Substitutions in a minibinder designed against an Amphibalanus amphitrite kinase

The target was a non-specific serine/threonine protein kinase from Amphibalanus amphitrite, possibly a single domain of it.

Target sequence: MAGLPDRLSAVPQKMLNVSATGATDPDQVLIDLQRELWSRGIVLKQKGYTLRGKVADPLGKAKMSFELEVCMIQSLNVVGIRRKRLEGDAWCYKRICEQVLRLAGQQTAV

Starting binder sequence: QSDEEKLQIEEYYQLGEVVLKKGKEKGMSKEKARRIYLNAVKDDSPEIRKEVKRAFERELNKVYN

Folding the sequences together gives this model.
């Protein structure tokens, strides 16, 4: 048994803190998330299907840290992005999550 | 209420869009699509459930007319 945080997990029936996509390839969603947030100045560190990021203030001090987990919504066989705030400013976290939601919606449109 | 609550509502709206688009694409019945959505939101607050269920039903009826 691999007690691995890097396994692709499934979202059960309840959809708390998850942005749904229309995508079926979780590896491609990982790539798209990193590319999109990189373009906004946010570097994500990947371990398996979990991406961890930090947002710093202009002085370089950590303002907020968060995780995004790429998972499967099994009832629909589509990818979901579960969000989690680790530490820091709720407003900053919300803005990042809005960007993630927008990206997820773009996957649905195509 | 809180900013996180508003975000959760928007996520539920987007889930509804995914349910309808992918469900229809996969030949899912109207009743099954409804069940999936209602189960996904069933444990949230009554206020949130009322809001998102009403919006979902409206779109469901458009897609499965």
């Amino acid at each position: 048994m691999a007690g691995l945080p890097d396994r692709l997990s499934a979202v059960p029936q309840k959809m708390l803190n998850v942005s749904a996509t229309g995508a079926t390839d979780p590896d491609q969603v990982l790539i798209d998330l990193q590319r999109e947030l990189w373009s906004r100045g946010i570097v994500l560190k990947q371990k398996g299907y979990t991406l961890r990021g930090k947002v710093a203030d202009p002085l370089g001090k950590a303002k907020m840290s968060f995780e995004l987990e790429v998972c499967m919504i099994q009832s629909l066989n589509v990818v979901g992005i579960r969000r989690k705030r680790l530490e820091g400013d709720a407003w900053c976290y919300k803005r990042i999550c809005e960007q993630v939601l927008r990206l997820a919606g773009q996957q649905t449109a195509v | 209420q809180s900013d996180e609550e508003k975000l959760q509502i928007e996520e539920y709206y987007q889930l509804g869009e995914v349910v309808l688009k992918k469900g229809k694409e996969k030949g899912m019945s109207k009743e099954k699509a409804r069940r999936i959505y209602l189960n996904a939101v069933k444990d949230d607050s009554p206020e949130i459930r009322k809001e998102v269920k009403r919006a979902f039903e409206r779109e469901l009826n458009k897609v499965y007319n």

All structures and binding changes described here were computed, and none was measured.

For L15P, the predicted outcome was a large loss of affinity. Leu15, in the binder's first helix, had packed against target Met15 and Ala20, and the mutant could not be placed reliably. Proline probably both removed this hydrophobic contact and distorted the helix.

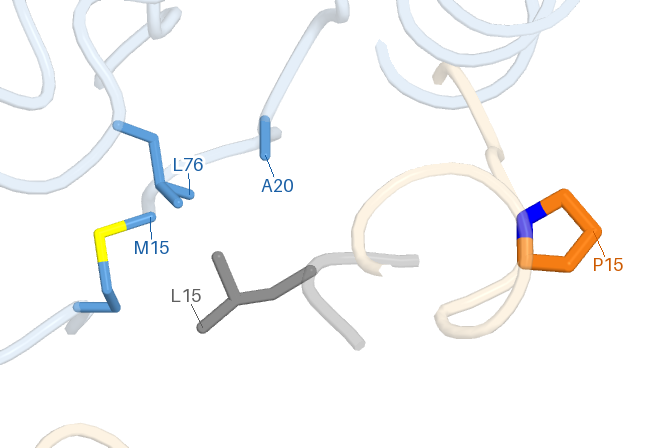
L15P overlaid on the earlier pose near target Met15, Ala20 and Leu76, with the old side chain gray, the new one orange and target residues blue. Only one of the repeated predictions is pictured each time, with dashes for its possible hydrogen bonds; the description keeps to bonds found in a majority of the models.

Q14W/M28W sharply reduced predicted binding, leaving no dependable pose. Binder Gln14, in the first helix, had hydrogen-bonded to the backbone of target Ala20 and Leu101, while Met28, in a loop, had no lasting target contact. Tryptophan may have been unable to reproduce the glutamine's bonds, although the substitutions were not separated.

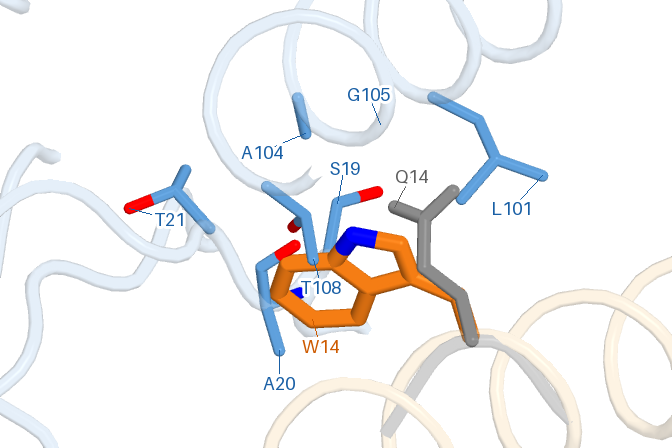
Q14W overlaid on the earlier pose near target Ala20, Leu101 and Gly105.

E11W/K26W was computed to be strongly unfavorable for binding and gave no convincing complex. Binder Glu11 had formed a salt bridge with target Arg83 and a hydrogen bond with Ser19, and binder Lys26 had bonded to the backbone of target Leu76. Replacing either charged residue with a bulky ring could explain the loss.

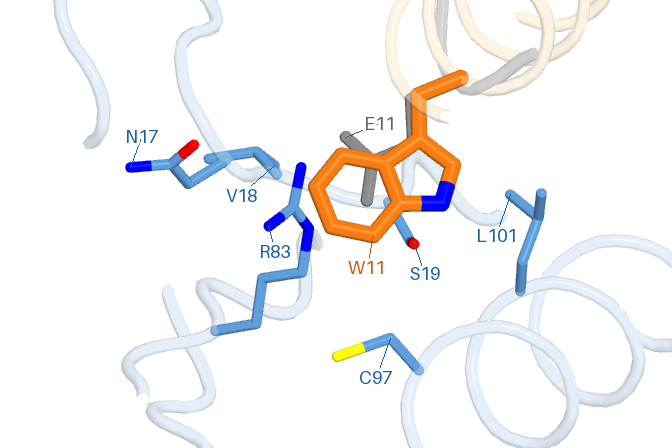
E11W overlaid on the earlier pose near target Ser19, Arg83 and Leu101.

Following L7N, the target was predicted to be bound far worse than by the best design so far, still the starting sequence. Binder Leu7 had rested against target Arg83 and Cys97, and the mutant's placement was uncertain. Asparagine is similar in size but polar, suggesting that this site needed a hydrophobic side chain.

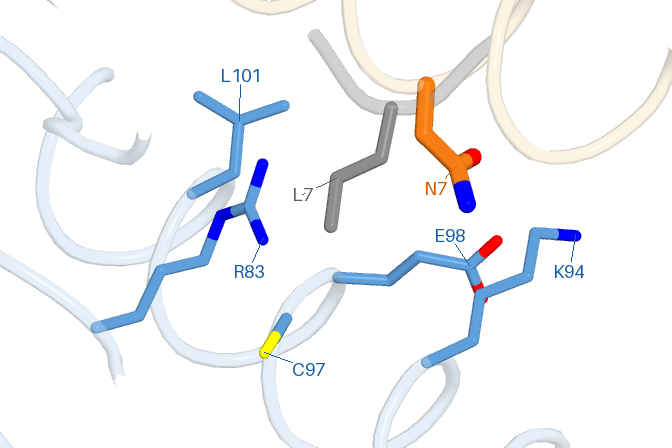
L7N overlaid on the earlier pose near target Arg83 and Cys97.

With L7S/E10Q, the binder's modelled hold loosened greatly, and no reliable pose emerged. Serine again put a polar group in place of binder Leu7, whereas binder Glu10 had only grazed target Leu101. The L7N result made position 7 the likelier cause, without excluding position 10.

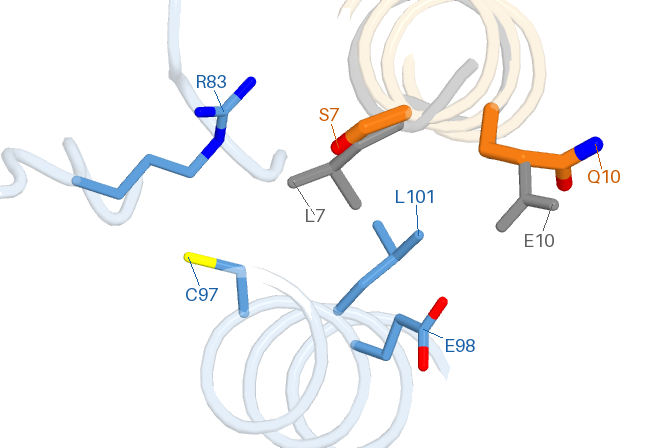
L7S/E10Q overlaid on the earlier pose near target Arg83, Cys97 and Leu101.

The prediction for E4Y/N39Y was a large drop in affinity. Binder Glu4 had lain at the fringe of target Arg83 and Tyr93, and Asn39, in the binder's second helix, had packed against target Gln13. With no trustworthy structure for the mutant, the loss could not be assigned to either tyrosine.

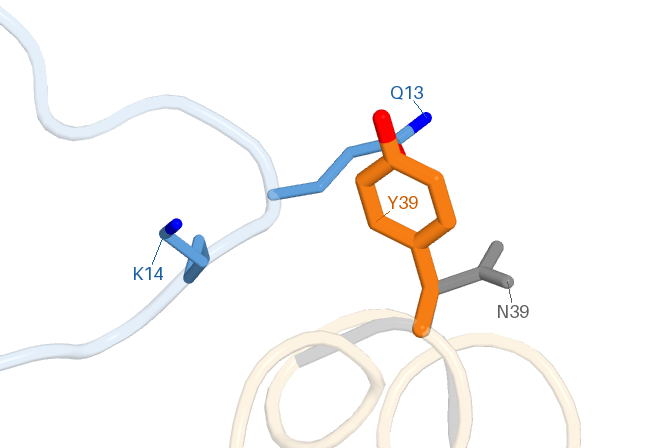
N39Y overlaid on the earlier pose near target Gln13 and Lys14.

A40Y did essentially nothing to predicted binding and was not retained. Ala40, in the binder's second helix, had packed against target Met15 and shared a backbone hydrogen bond with it. Tyrosine lost that bond but kept the packing, reached target Ile73 and hydrogen-bonded to Ser75. Binder Ile36 and Asn39 lost contact with target Leu76 and Gln13, respectively, so gains and losses may have cancelled.

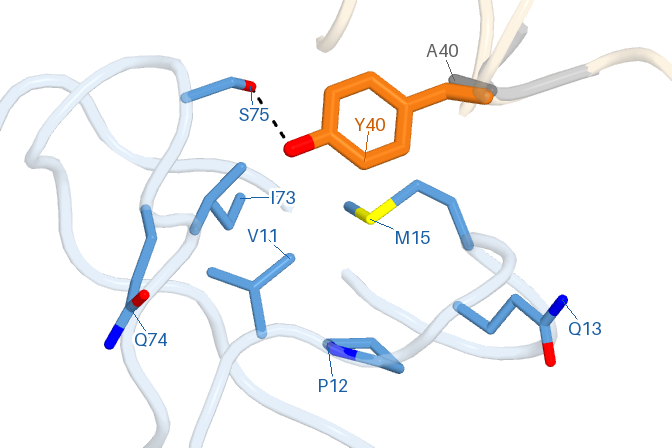
A40Y beside target Met15, Ile73 and Ser75.

E4F was evaluated alone, and its predicted effect on binding was strongly unfavorable. Phenylalanine packed against target Ala90, Tyr93 and Lys94, more closely than glutamate had, but binder Glu11 parted from target Val18 and binder Asn39 from target Gln13. The added packing may not have compensated for removing a negative charge near target Arg83, a reading also consistent with E4Y/N39Y.

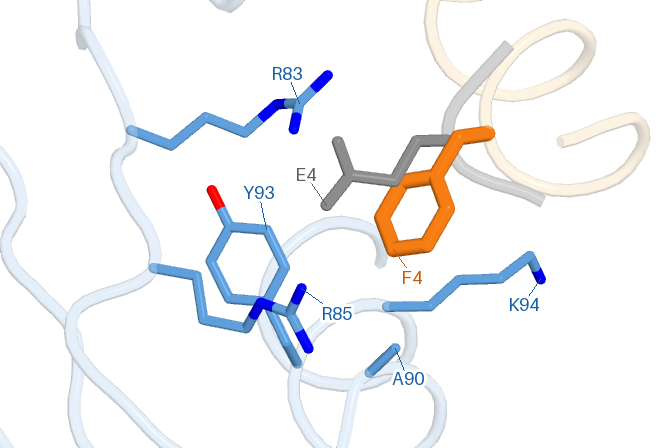
E4F beside target Arg83, Ala90, Tyr93 and Lys94.

After V18S/V19M, the target was expected to be bound much more weakly, and the binder found no well-defined position. In its first helix, Val18 had packed against target Ala20 and Thr21, and Val19 against target Leu76. Serine's polarity or methionine's extra length could have spoiled this compact nonpolar fit.

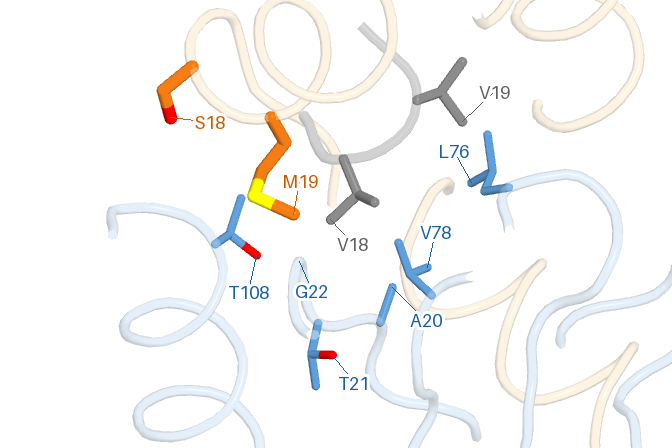
V18S/V19M overlaid on the earlier pose near target Ala20, Thr21 and Leu76.

With E10A present, the binder's predicted hold tightened, and this mutant became the best design so far. Alanine, like glutamate, made only marginal contact with target Leu101, so the contacts did not explain the gain. Alanine's preference for helices, or removal of a charge beside a hydrophobic residue, may have helped.

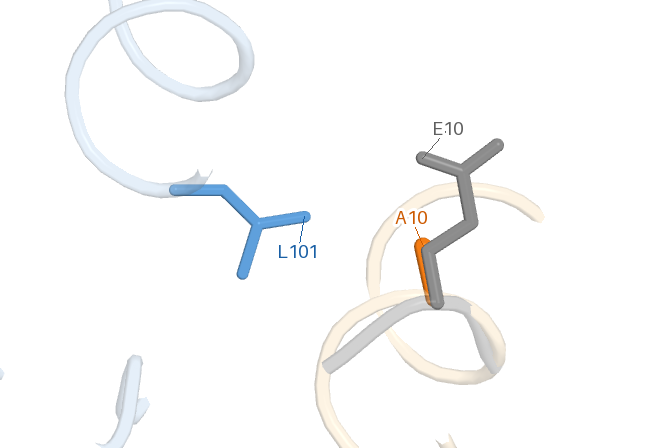
E10A beside target Leu101.

For E11D/D44S, added to the E10A design, no appreciable change in affinity was predicted, and neither substitution was kept. The shorter aspartate preserved the salt bridge with target Arg83 and hydrogen-bonded to Ser19, but no longer packed against Leu101. Serine at binder loop position 44 gave up a faint contact with target Leu16. Nearby contacts rearranged, and binder Glu4 lost the salt bridge it made with target Arg83 in the E10A design. Keeping a carboxylate at position 11 plausibly allowed this tolerance.

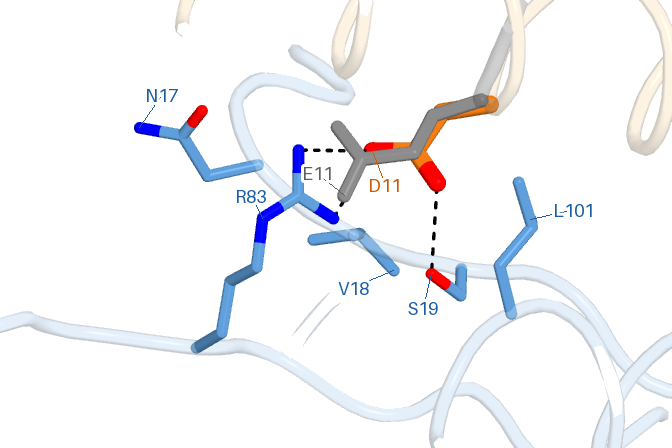
E11D beside target Val18, Ser19, Arg83 and Leu101.

K6E left predicted binding about where it was and was set aside. Binder Lys6 had no persistent target contact, whereas glutamate formed a salt bridge with target Lys94. Meanwhile, binder Gln8 lost its hydrogen bond to the backbone of target Asn17. That loss may have offset the new ion pair, which could also have been worth little at the interface edge.

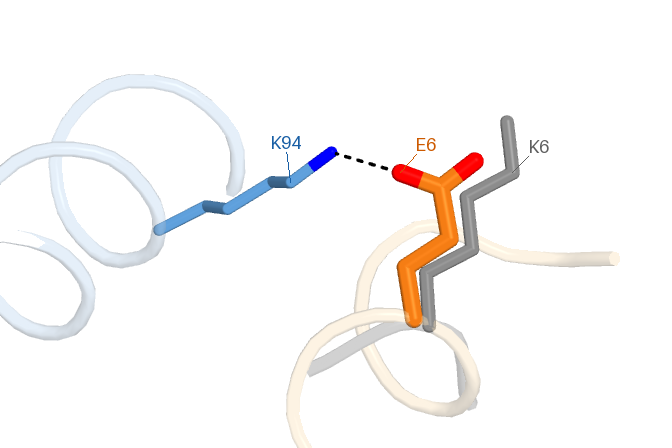
K6E beside target Lys94.

The computed effect of K22Y on binding was strongly unfavorable. Binder Lys22 had packed against target Gly22 and Val78 and hydrogen-bonded to the Gly22 backbone; tyrosine leaned on target Leu76 instead. Binder Lys26 also lost its bond to the Leu76 backbone, and binder Asp3 its salt bridge with target Lys94. A flexible hydrogen-bond donor appeared to suit these target loops better than a rigid ring.

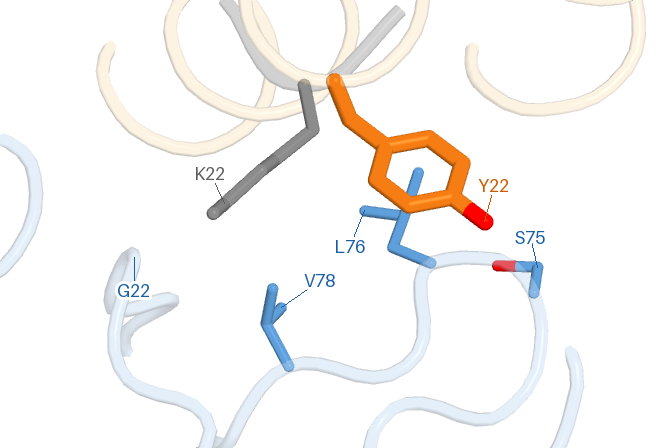
K22Y beside target Gly22, Leu76 and Val78.

Following E11D/Q14Y, the target was predicted to be bound far worse than by the best design so far. Binder Asp11 again paired with target Arg83 and Ser19, while binder Glu4 and Leu7 lost contact with Arg83. Tyrosine packed against target Leu101 and Gly105 but lacked the glutamine's bonds to the Ala20 and Leu101 backbone. Because E11D had been tolerated alongside D44S, Q14Y was the more probable cause, though it was not tested alone.

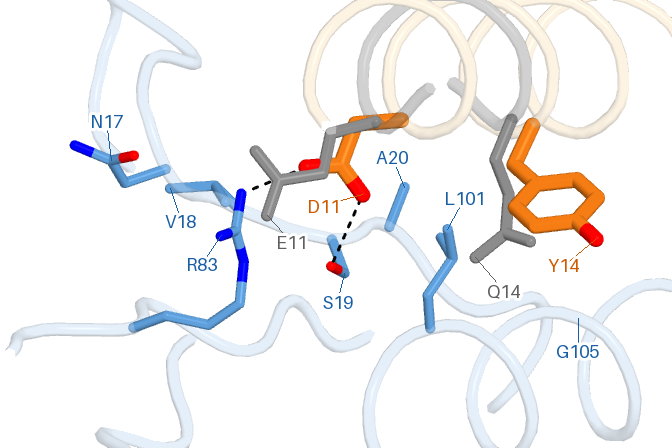
E11D/Q14Y beside target Ser19, Ala20, Arg83, Leu101 and Gly105.

With A40L, the binder's modelled hold stayed about the same, and alanine was retained. Leucine packed against target Met15 and Leu76 but lost the backbone hydrogen bond to Met15. As with tyrosine, the position seemed to accommodate extra bulk without profiting from it.

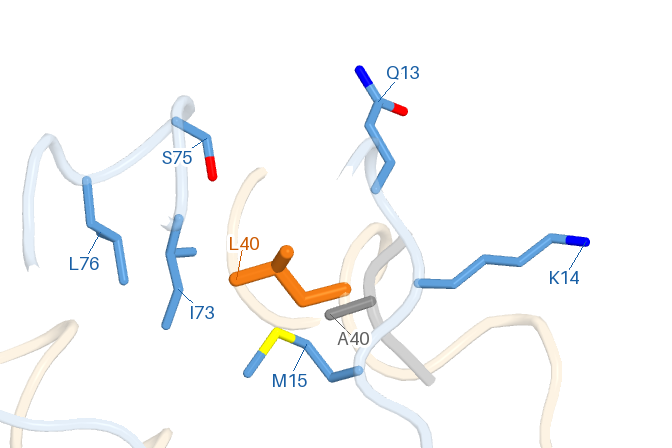
A40L beside target Met15 and Leu76.

For Q8R/R54K, the predicted outcome was a gain of affinity over the E10A design, and both substitutions were kept. Binder Gln8 had hydrogen-bonded to the backbone of target Met15 and Asn17 and packed against Leu16, whereas arginine only brushed target Leu16, Asn17 and Arg83. Position 54, in the binder's third helix, had no stable target contact with either residue, and binder Asp43 lost its packing against target Lys14. These contacts did not account for the gain, and neither substitution could be credited alone.

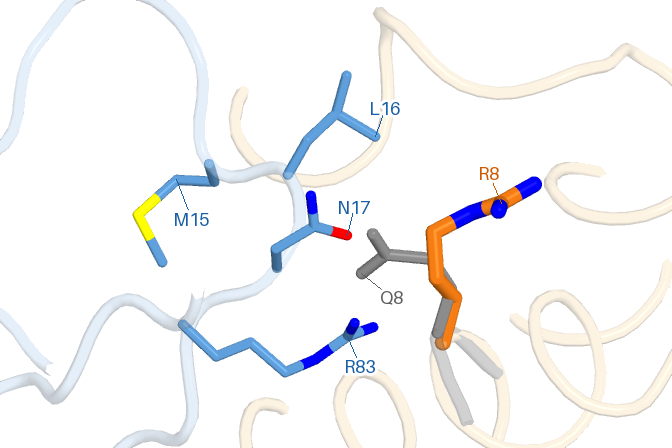
Q8R beside target Met15, Leu16, Asn17 and Arg83.

The best design overall was Q8R/E10A/R54K, which had a confidently modelled interface and was predicted to bind better than the starting design.

Final binder sequence: QSDEEKLRIAEYYQLGEVVLKKGKEKGMSKEKARRIYLNAVKDDSPEIRKEVKKAFERELNKVYN

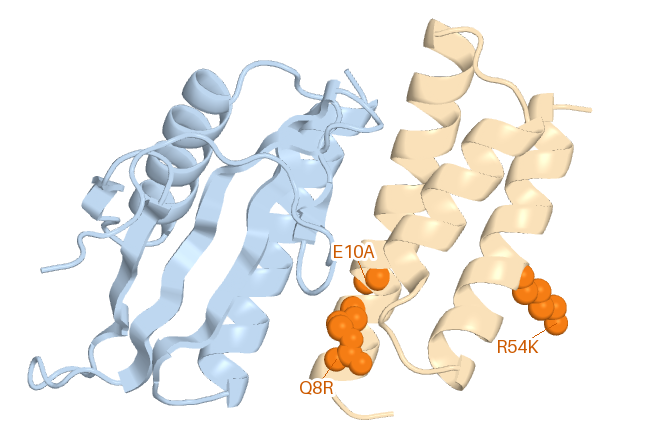
The final complex, with the target pale blue, the binder pale orange and the side chains changed from the start as orange spheres.

The predictions favored an interface carried mainly by the binder's first helix. They supported hydrophobic leucines at position 7, against target Arg83 and Cys97, and position 15, against target Met15 and Ala20, together with acidic residues at positions 4 and 11 near target Arg83. They also favored side chains that bond to the target backbone, notably Lys22 and, on evidence from paired substitutions, Gln14 and Lys26. Support for the valines at 18 and 19 likewise came from a paired change.

Alanine was preferred to glutamate at position 10, and Arg8 with Lys54 was favored as a pair, while a larger residue at 40 or an acid at 6 brought no predicted benefit. The changes to avoid were proline at 15, polar residues at 7 and aromatic rings in place of the first helix's charged or hydrogen-bonding contacts, since every mutant containing one was predicted to bind much worse.